Student: The target is a YbjN domain-containing protein from Gammaproteobacteria.

Target sequence: MQPNTPSDSPSPLEQYIEQLRAMEIDIEAMDAQAARIRQDHLEFVLVVATDEPAFFQLMLPGVWQAADAANRLLLLETANDVMNTLKAAKLVVHNEAVHVSVEQFVEGPDQGVALIPGLLELLKSAVAEFQERLGMGEAPRVH

Starting minibinder: MFSFDLYKAMRDPKALRAAKARLRQLIREAEEGGSGDDDEDRRFYQRMLMFLESIEESNPKLRQ

Backbone model:
Amino acid sequence: MQPNTPSDSPSPLEQYIEQLRAMEIDIEAMDAQAARIRQDHLEFVLVVATDEPAFFQLMLPGVWQAADAANRLLLLETANDVMNTLKAAKLVVHNEAVHVSVEQFVEGPDQGVALIPGLLELLKSAVAEFQERLGMGEAPRVH
Amino acid sequence: MFSFDLYKAMRDPKALRAAKARLRQLIREAEEGGSGDDDEDRRFYQRMLMFLESIEESNPKLRQ
């Protein structure tokens, strides 16, 4: 029995989308290798490259943007503290913007799909922890 | 469906330029649409653009 042509098989990303939708996760393809996940008022991006099916990136772009450069050191220290508290989450501070992500090597789409619900919770926790710590580390104010 | 190629945009300067241009177009279209769904999409595209600008700034090879 010969397999169908490669075009008849779902891409790695399509396999993620199908299975995540079966878990009732709100996910929509952005392009052939990236998808948007909506959950709890956050919009995640899942990247699964066709040429690297054993690897995925899950990210929350632009979770913070500072009004001015005076807060850059505070953002860096806060991000570092969060990463030292949580496993696996990466926070990148650039141009007063903060992006949160996690990247995983997996054996295949089935393993990746199994990890994603927990990683979505991890990233939400990272954002919440970042925001909480940032509020405690700002200059004295009345709120 | 295939508005841009995010994976390539993070690795190739030509793809990065194309993705930014497409995101700017999507932002303009969402602003002209005037619905609440368009406003949510506009904010998402803006965060994506911000992300790609961060990638570009961090990697000189992508600033072409």
């Amino acid at each position: 029995m010969q397999p169908n042509t490669p075009s008849d098989s779902p891409s790695p990303l399509e396999q993620y989308i199908e299975q995540l939708r079966a878990m009732e996760i709100d996910i929509e393809a952005m392009d052939a290798q990236a998808a948007r996940i909506r959950q709890d008022h956050l919009e995640f991006v899942l990247v699964v490259a066709t040429d690297e099916p054993a690897f995925f990136q899950l990210m929350l772009p632009g979770v913070w943007q500072a009004a001015d450069a005076a807060n850059r050191l505070l953002l860096l220290e806060t991000a570092n503290d969060v990463m030292n508290t949580l496993k696996a989450a990466k926070l990148v501070v650039h141009n007063e913007a903060v992006h949160v992500s996690v990247e995983q090597f997996v054996e295949g789409p089935d393993q990746g799909v199994a990890l994603i619900p927990g990683l979505l919770e991890l990233l939400k926790s990272a954002v919440a922890e970042f925001q909480e710590r940032l509020g405690m580390g700002e200059a004295p104010r009345v709120h | 469906m295939f508005s841009f190629d995010l994976y390539k945009a993070m690795r190739d300067p030509k793809a990065l330029r194309a993705a930014k241009a497409r995101l700017r177009q999507l932002i303009r279209e969402a602003e002209e649409g005037g619905s609440g769904d368009d406003d949510e999409d506009r904010r998402f595209y803006q965060r994506m653009l911000m992300f790609l600008e961060s990638i570009e700034e961090s990697n000189p090879k992508l600033r072409q």

Tutor: Every structure and binding effect we discuss is a computed prediction, not a measurement.

Student: If the starting binder, our first template, acquires Y7R/M10Q/E53D, which way does binding move?

Tutor: Downward, most likely. R7 forms a salt bridge with target E52 and reaches target F55, but gives up the tyrosine's packing against target Q33 and V47. The binder's L6 also loses its backbone hydrogen bond to target D31. Those losses may outweigh Q10's new hydrogen bond to target Q57. D53, like the glutamate before it, only grazes the target. The template stays.

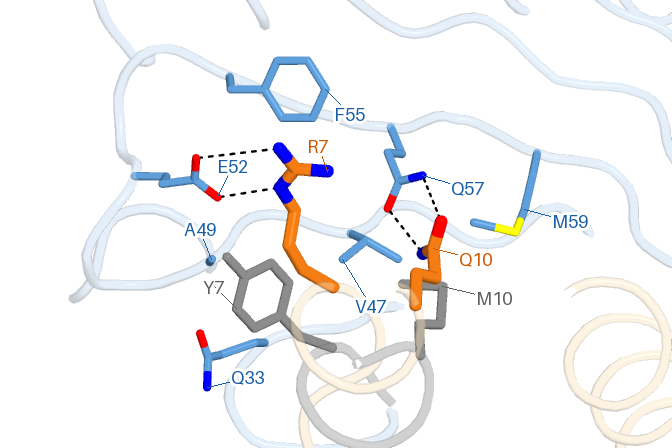
Y7R and M10Q near target Q33, V47, E52 and Q57, with old side chains gray, new ones orange and target residues blue. Here and below, any dashes link polar atoms that lie close in one sampled model; the text counts only contacts that most of the models share.

Student: Would you expect L6F/M10Q/D41N to loosen the binder's hold?

Tutor: No, the predicted hold tightens. In the binder's first helix, F6 keeps leucine's contacts with target D31 and A34 and extends onto V45, V47 and M59, a hydrophobic patch on the target's strands that suits an aromatic ring. Q10 again bonds to target Q57, while N41 trades salt bridges with target R36 and R38 for a hydrogen bond to R36. The ring is a plausible contributor, though this step cannot isolate it. All three mutations enter the template.

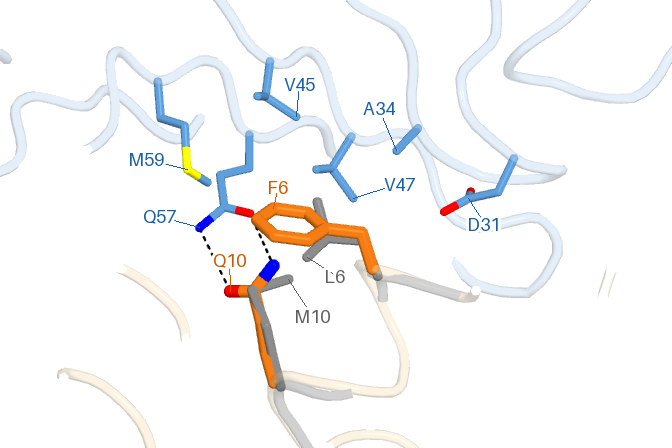
L6F and M10Q with target A34, V45, V47, Q57 and M59.

Student: Does F4T/Q10L/F44L improve binding?

Tutor: No, predicted binding is far worse, and no reliable complex emerges. In the template, F4 rests on target M30 and D31, and F44, in the third helix, lies against target M30, R36, E43 and V45. Shrinking both side chains probably costs packing, and L10 cannot make glutamine's hydrogen bond.

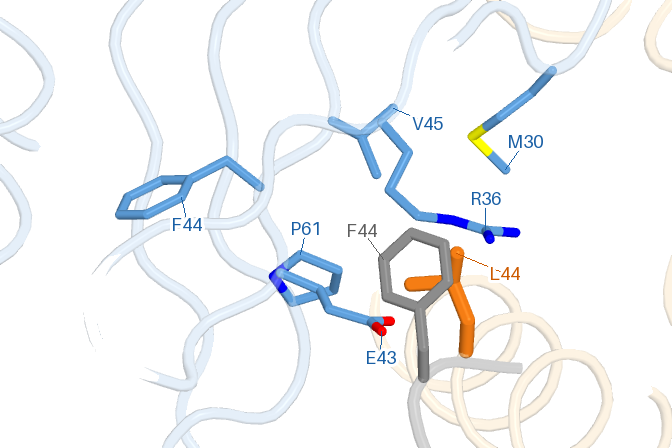
The binder's F44L near target M30, R36, E43 and V45.

Student: If we make F6W/N41Y/E57H, do we lose affinity?

Tutor: Yes, predicted affinity falls sharply. W6 loses touch with target V47, so the larger ring may fit the patch less well. Y41 lies against target R36 and bonds to E28, and H57 swaps a hydrogen bond to target N95 for packing on H94. These modest shifts don't fully explain so large a drop.

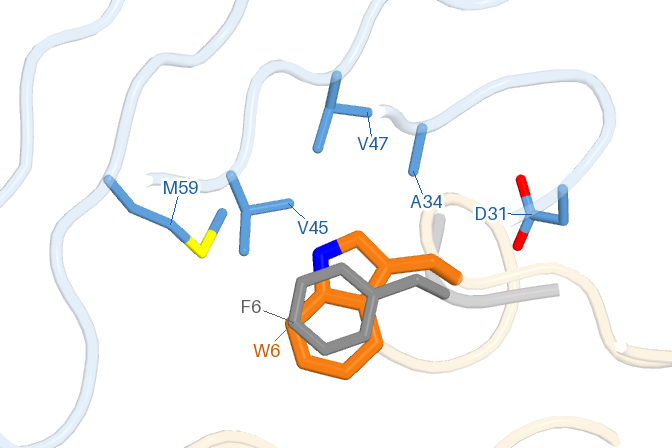
F6W with target D31, A34, V45, V47 and M59.

Student: Suppose the template acquires F2W/F44L/S58A. Where does binding go?

Tutor: Steeply downward, most likely. L44 still meets target M30, R36 and V45, but no longer E43. Neither W2 nor A58 makes lasting contact, and their predecessors made little or none. Some contacts appear elsewhere, but the binder's F6 lets go of target D31 and A34, suggesting that the fit shifts across the interface.

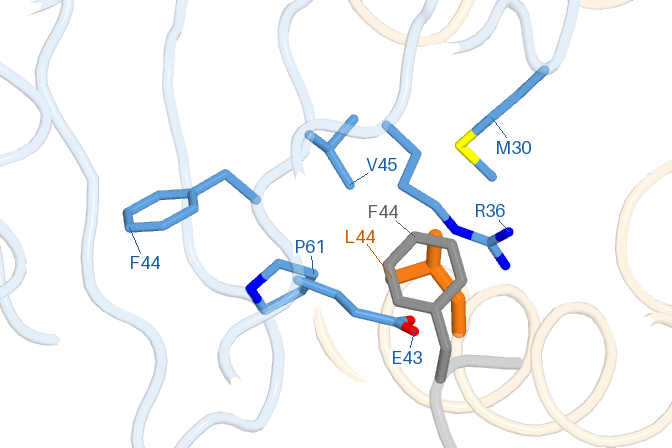
The binder's F44L beside target M30, R36, E43 and V45.

Student: Should F6L/M50F/E56R loosen the hold?

Tutor: Yes, it is predicted to loosen. Returning to leucine gives up target V45 and M59, consistent with phenylalanine filling that patch better. F50 keeps target Q65 but loses G62 and A97, perhaps because a rigid ring cannot follow the surface as methionine does. Position 56 has no stable contact either way, and the binder's hydrogen bonds to target H99 and N95 disappear.

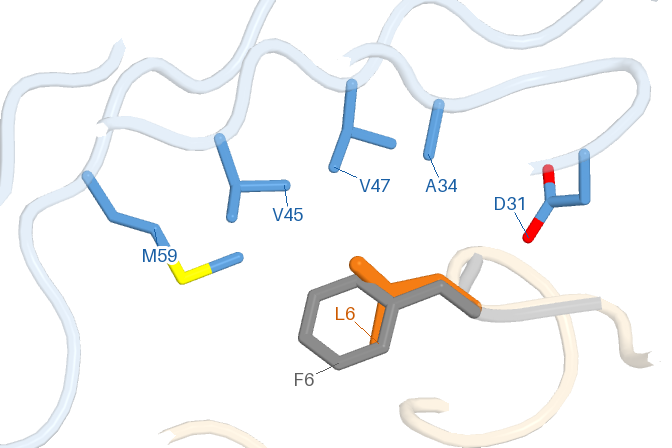
F6L with target A34, V45, V47 and M59.

Student: Is binding improved by Y7S/K8L/R47V?

Tutor: No, it is predicted to be much worse, with no trustworthy placement of the binder. Y7 lay across target Q33, V47 and A49 while bonding to E52, and serine is too short to do all that. Valine cannot replace R47's salt bridge to target E43, and may miss its packing on the target loop at P61 and G62. K8 only brushed the target, so the other mutations are likelier causes.

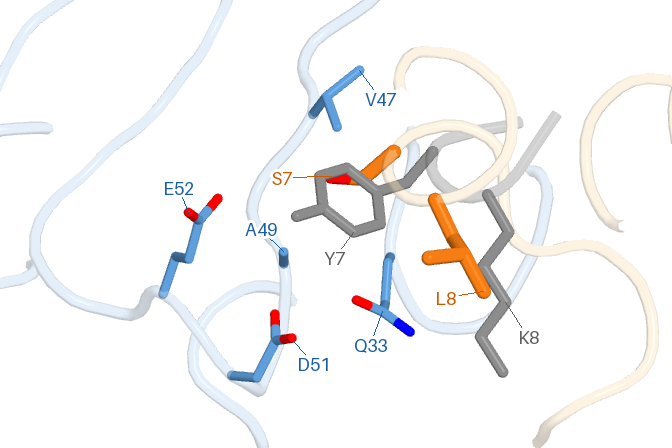
Y7S and K8L near target Q33, V47, A49 and E52.

Student: Does M1Q/N41D/F51Y cost us affinity?

Tutor: No, predicted affinity is about the same. Y51 sits against target M59, P61 and H99 just as phenylalanine did, so the site seems to tolerate a hydroxyl. D41 restores the salt bridges to target R36 and R38, and Q1 loses only a glancing contact. The restored charge brings no net gain in this combination, so the template is unchanged.

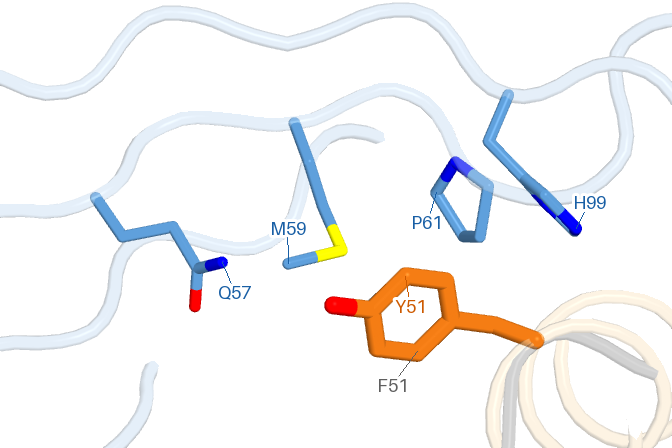
F51Y with target M59, P61 and H99.

Student: Which direction would binding take with D5Q/Q10H/M48N?

Tutor: Far downward, most likely, and the binder's position becomes uncertain. D5 bonded to target Q33 but sat near the negative D31, so removing its charge could in principle help. However, H10 may not reproduce the bond to target Q57, and N48 puts a polar group where methionine lay against target M30. I can't separate these effects.

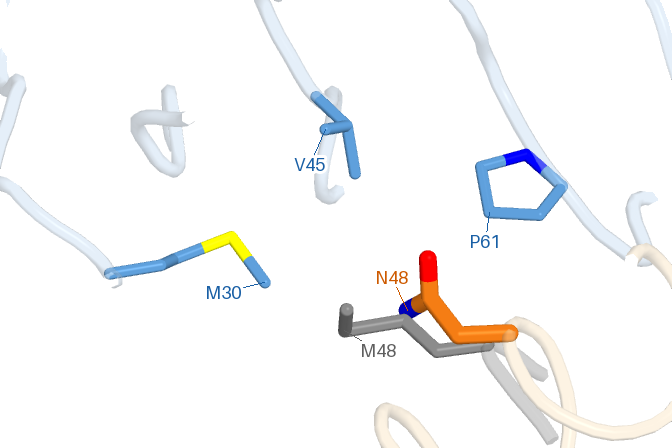
M48N near target M30, V45 and P61.

Student: Would you expect D5Y/E40D/M48E to weaken the hold?

Tutor: Yes, greatly, according to a prediction that finds no convincing complex. Y5 may disturb the bond to target Q33, and D40 keeps a negative charge near target E43. E48 brings charge to the nonpolar contact with target M30, where shedding its water would probably be costly.

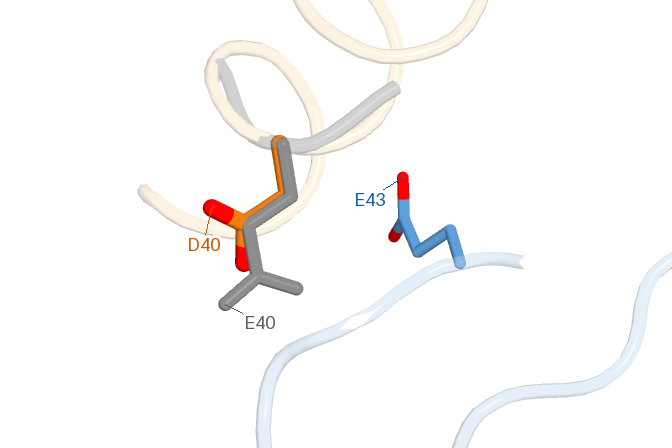
E40D near target E43, with the variant laid onto the earlier design's pose.

Student: Does F4R/E40R/F44L make a better binder?

Tutor: No, it is predicted to bind far worse, without a dependable pose. R40 could ease repulsion from target E43, but target R36 and R38 make that neighborhood positive too. Meanwhile the binder loses the F4 and F44 rings, both of which touched target M30. Every step containing F44L has fallen heavily, though always alongside other mutations.

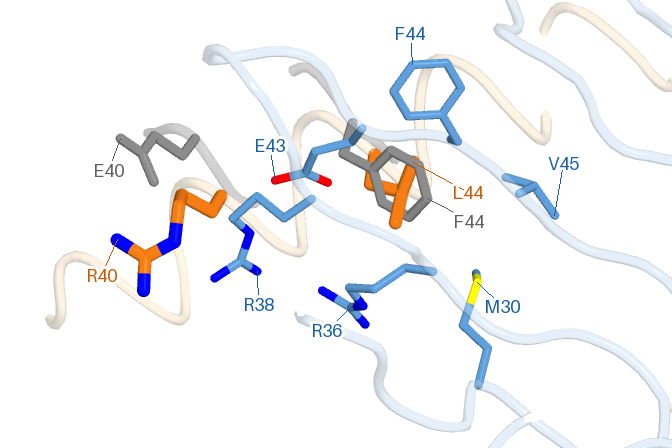
The binder's F44L and E40R near target M30, R36, R38, E43 and V45.

Student: If we make E40L/N41M/M50F, does affinity fall?

Tutor: Yes, predicted affinity drops steeply, and the docking is unreliable. L40 and M41 put nonpolar side chains beside the target's charged R36, R38 and E43, and methionine cannot replace N41's hydrogen bond. F50 may again fit poorly around target G62 and A97.

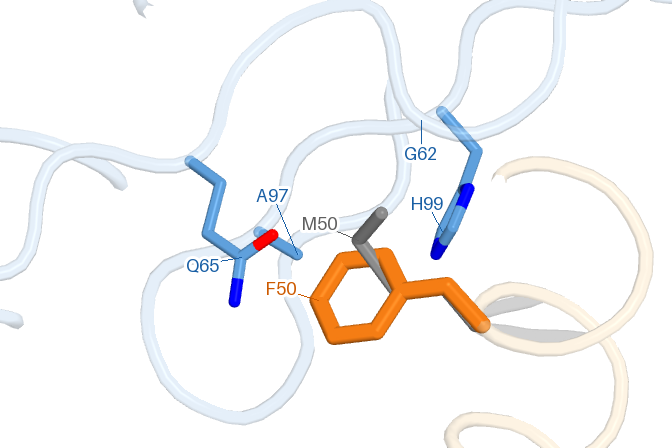
M50F with target G62, Q65, A97 and H99.

Student: Imagine the template with Q10N/F44R/F51N. Which way does binding move?

Tutor: A long way down, most likely, with no clear bound arrangement. N10 may be too short to reach target Q57. R44 replaces an aromatic surface with a positive charge near target R36, and N51 removes the ring covering target M59, P61 and H99. The third helix probably loses much of its hydrophobic grip.

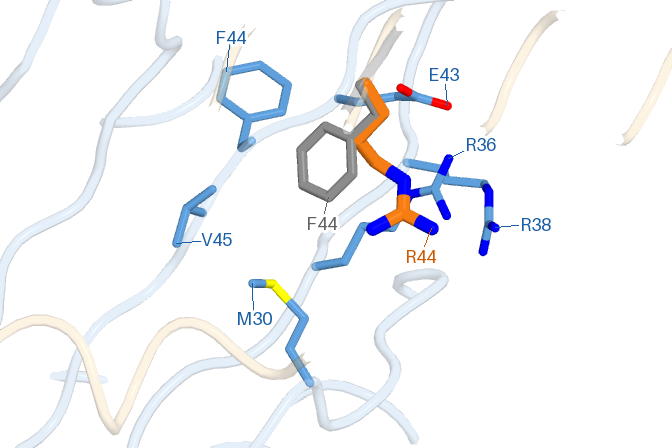
The binder's F44R near target M30, R36, E43 and V45, with the variant laid onto the earlier design's pose.

Student: Would Q10L/R47L/E57K loosen the hold?

Tutor: Yes, the expected hold is much weaker, and the modelled complex is doubtful. The original side chains all made polar contacts: Q10 with target Q57, R47 with target E43, and E57 with target N95. Leucine can supply neither a side-chain hydrogen bond nor a salt bridge, and lysine reverses the charge at 57. Any of these could contribute.

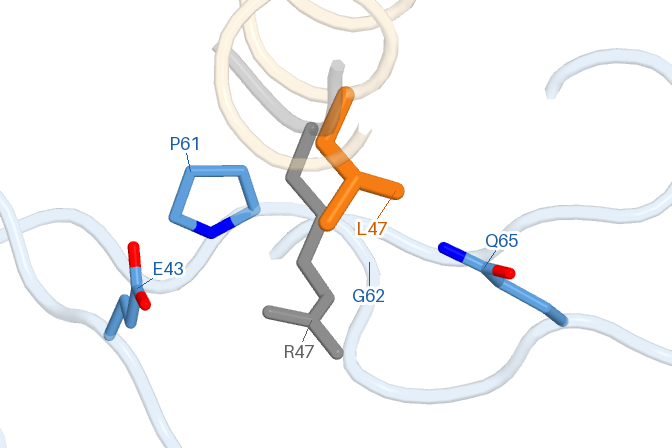
R47L near target E43, P61, G62 and Q65.

Student: Does N41E/M48V/S58L improve binding?

Tutor: Yes, it is predicted to. E41 forms salt bridges with target R36 and R38, where asparagine only hydrogen-bonded to R36. L58 settles against target H94, which serine merely skimmed, and the binder's S54 gains a hydrogen bond to that histidine. V48 leaves target M30 and only grazes V45 and P61, so methionine's packing seems dispensable here. Since D41 made the same salt bridges without a net gain, I wouldn't credit charge alone. All three mutations join the template.

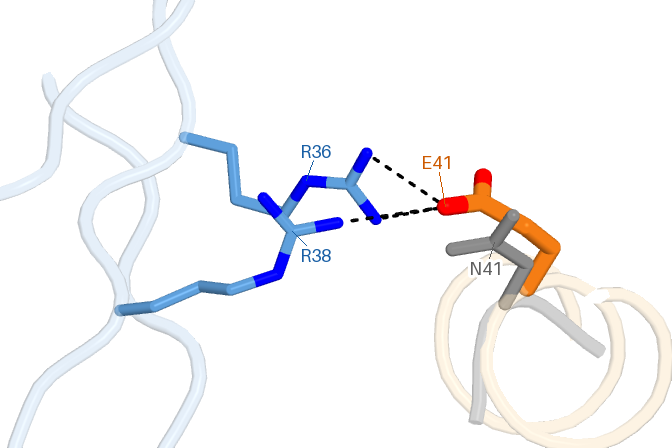
N41E with target R36 and R38.

Student: If we make F2E/Y7F/L58M, do we lose affinity?

Tutor: Yes, predicted affinity falls. In this template F2 lies against target M30 and D31 and pairs its backbone with M30, whereas E2 drifts free, perhaps repelled by D31. F7 preserves the ring's packing but lacks the hydroxyl that bonded to target E52. M58 keeps target H94 and adds V92, apparently too little to compensate. The template stays.

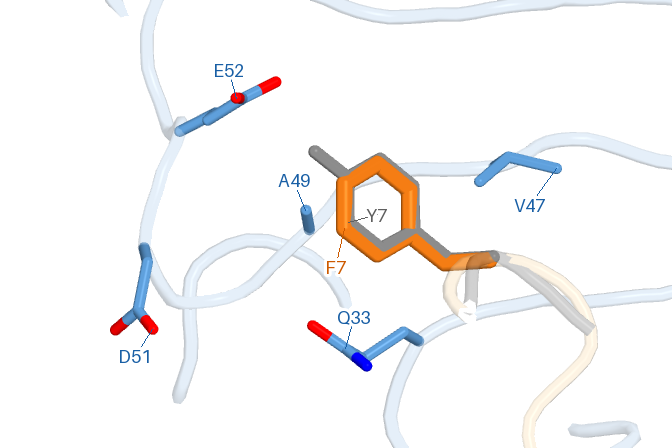
Y7F with target Q33, V47, A49 and E52.

Student: Which design comes out best overall?

Tutor: The one carrying L6F/M10Q/D41E/M48V/S58L relative to the start. It is predicted to bind better than the starting design, with a confidently modelled interface.

Final sequence: MFSFDFYKAQRDPKALRAAKARLRQLIREAEEGGSGDDDEERRFYQRVLMFLESIEELNPKLRQ

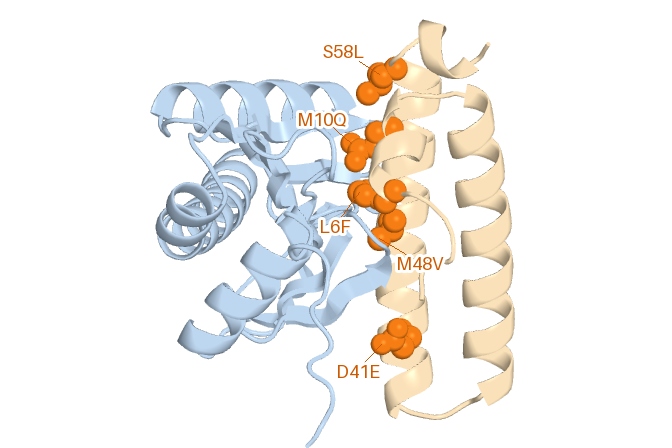
The whole final complex, with the target pale blue, the binder pale orange and side chains that differ from the start as orange spheres.

Student: What does this target want from a binder?

Tutor: The predictions favor aromatic packing edged by polar contacts, though mutations came in groups, so each preference is an inference. Near the binder's N terminus, they favor F2 against target M30, F6 on target V45, V47 and M59, Y7 with its hydroxyl reaching target E52, and Q10 bonding to target Q57.

In the third helix, they favor F44 over target R36, E43 and V45, and phenylalanine or tyrosine at 51 against target M59, P61 and H99. R47 pairs with target E43, and flexible M50 fits along target Q65 and A97. Position 41 appears to suit an acid or asparagine facing target R36, with glutamate in the best design. S54, E57 and L58 gather around target H94.

The predictions argue against leucine or arginine at binder position 44, tryptophan or a return to leucine at 6, phenylalanine at 50, polar residues at 48, and nonpolar replacements for Q10, E40, E41 or R47.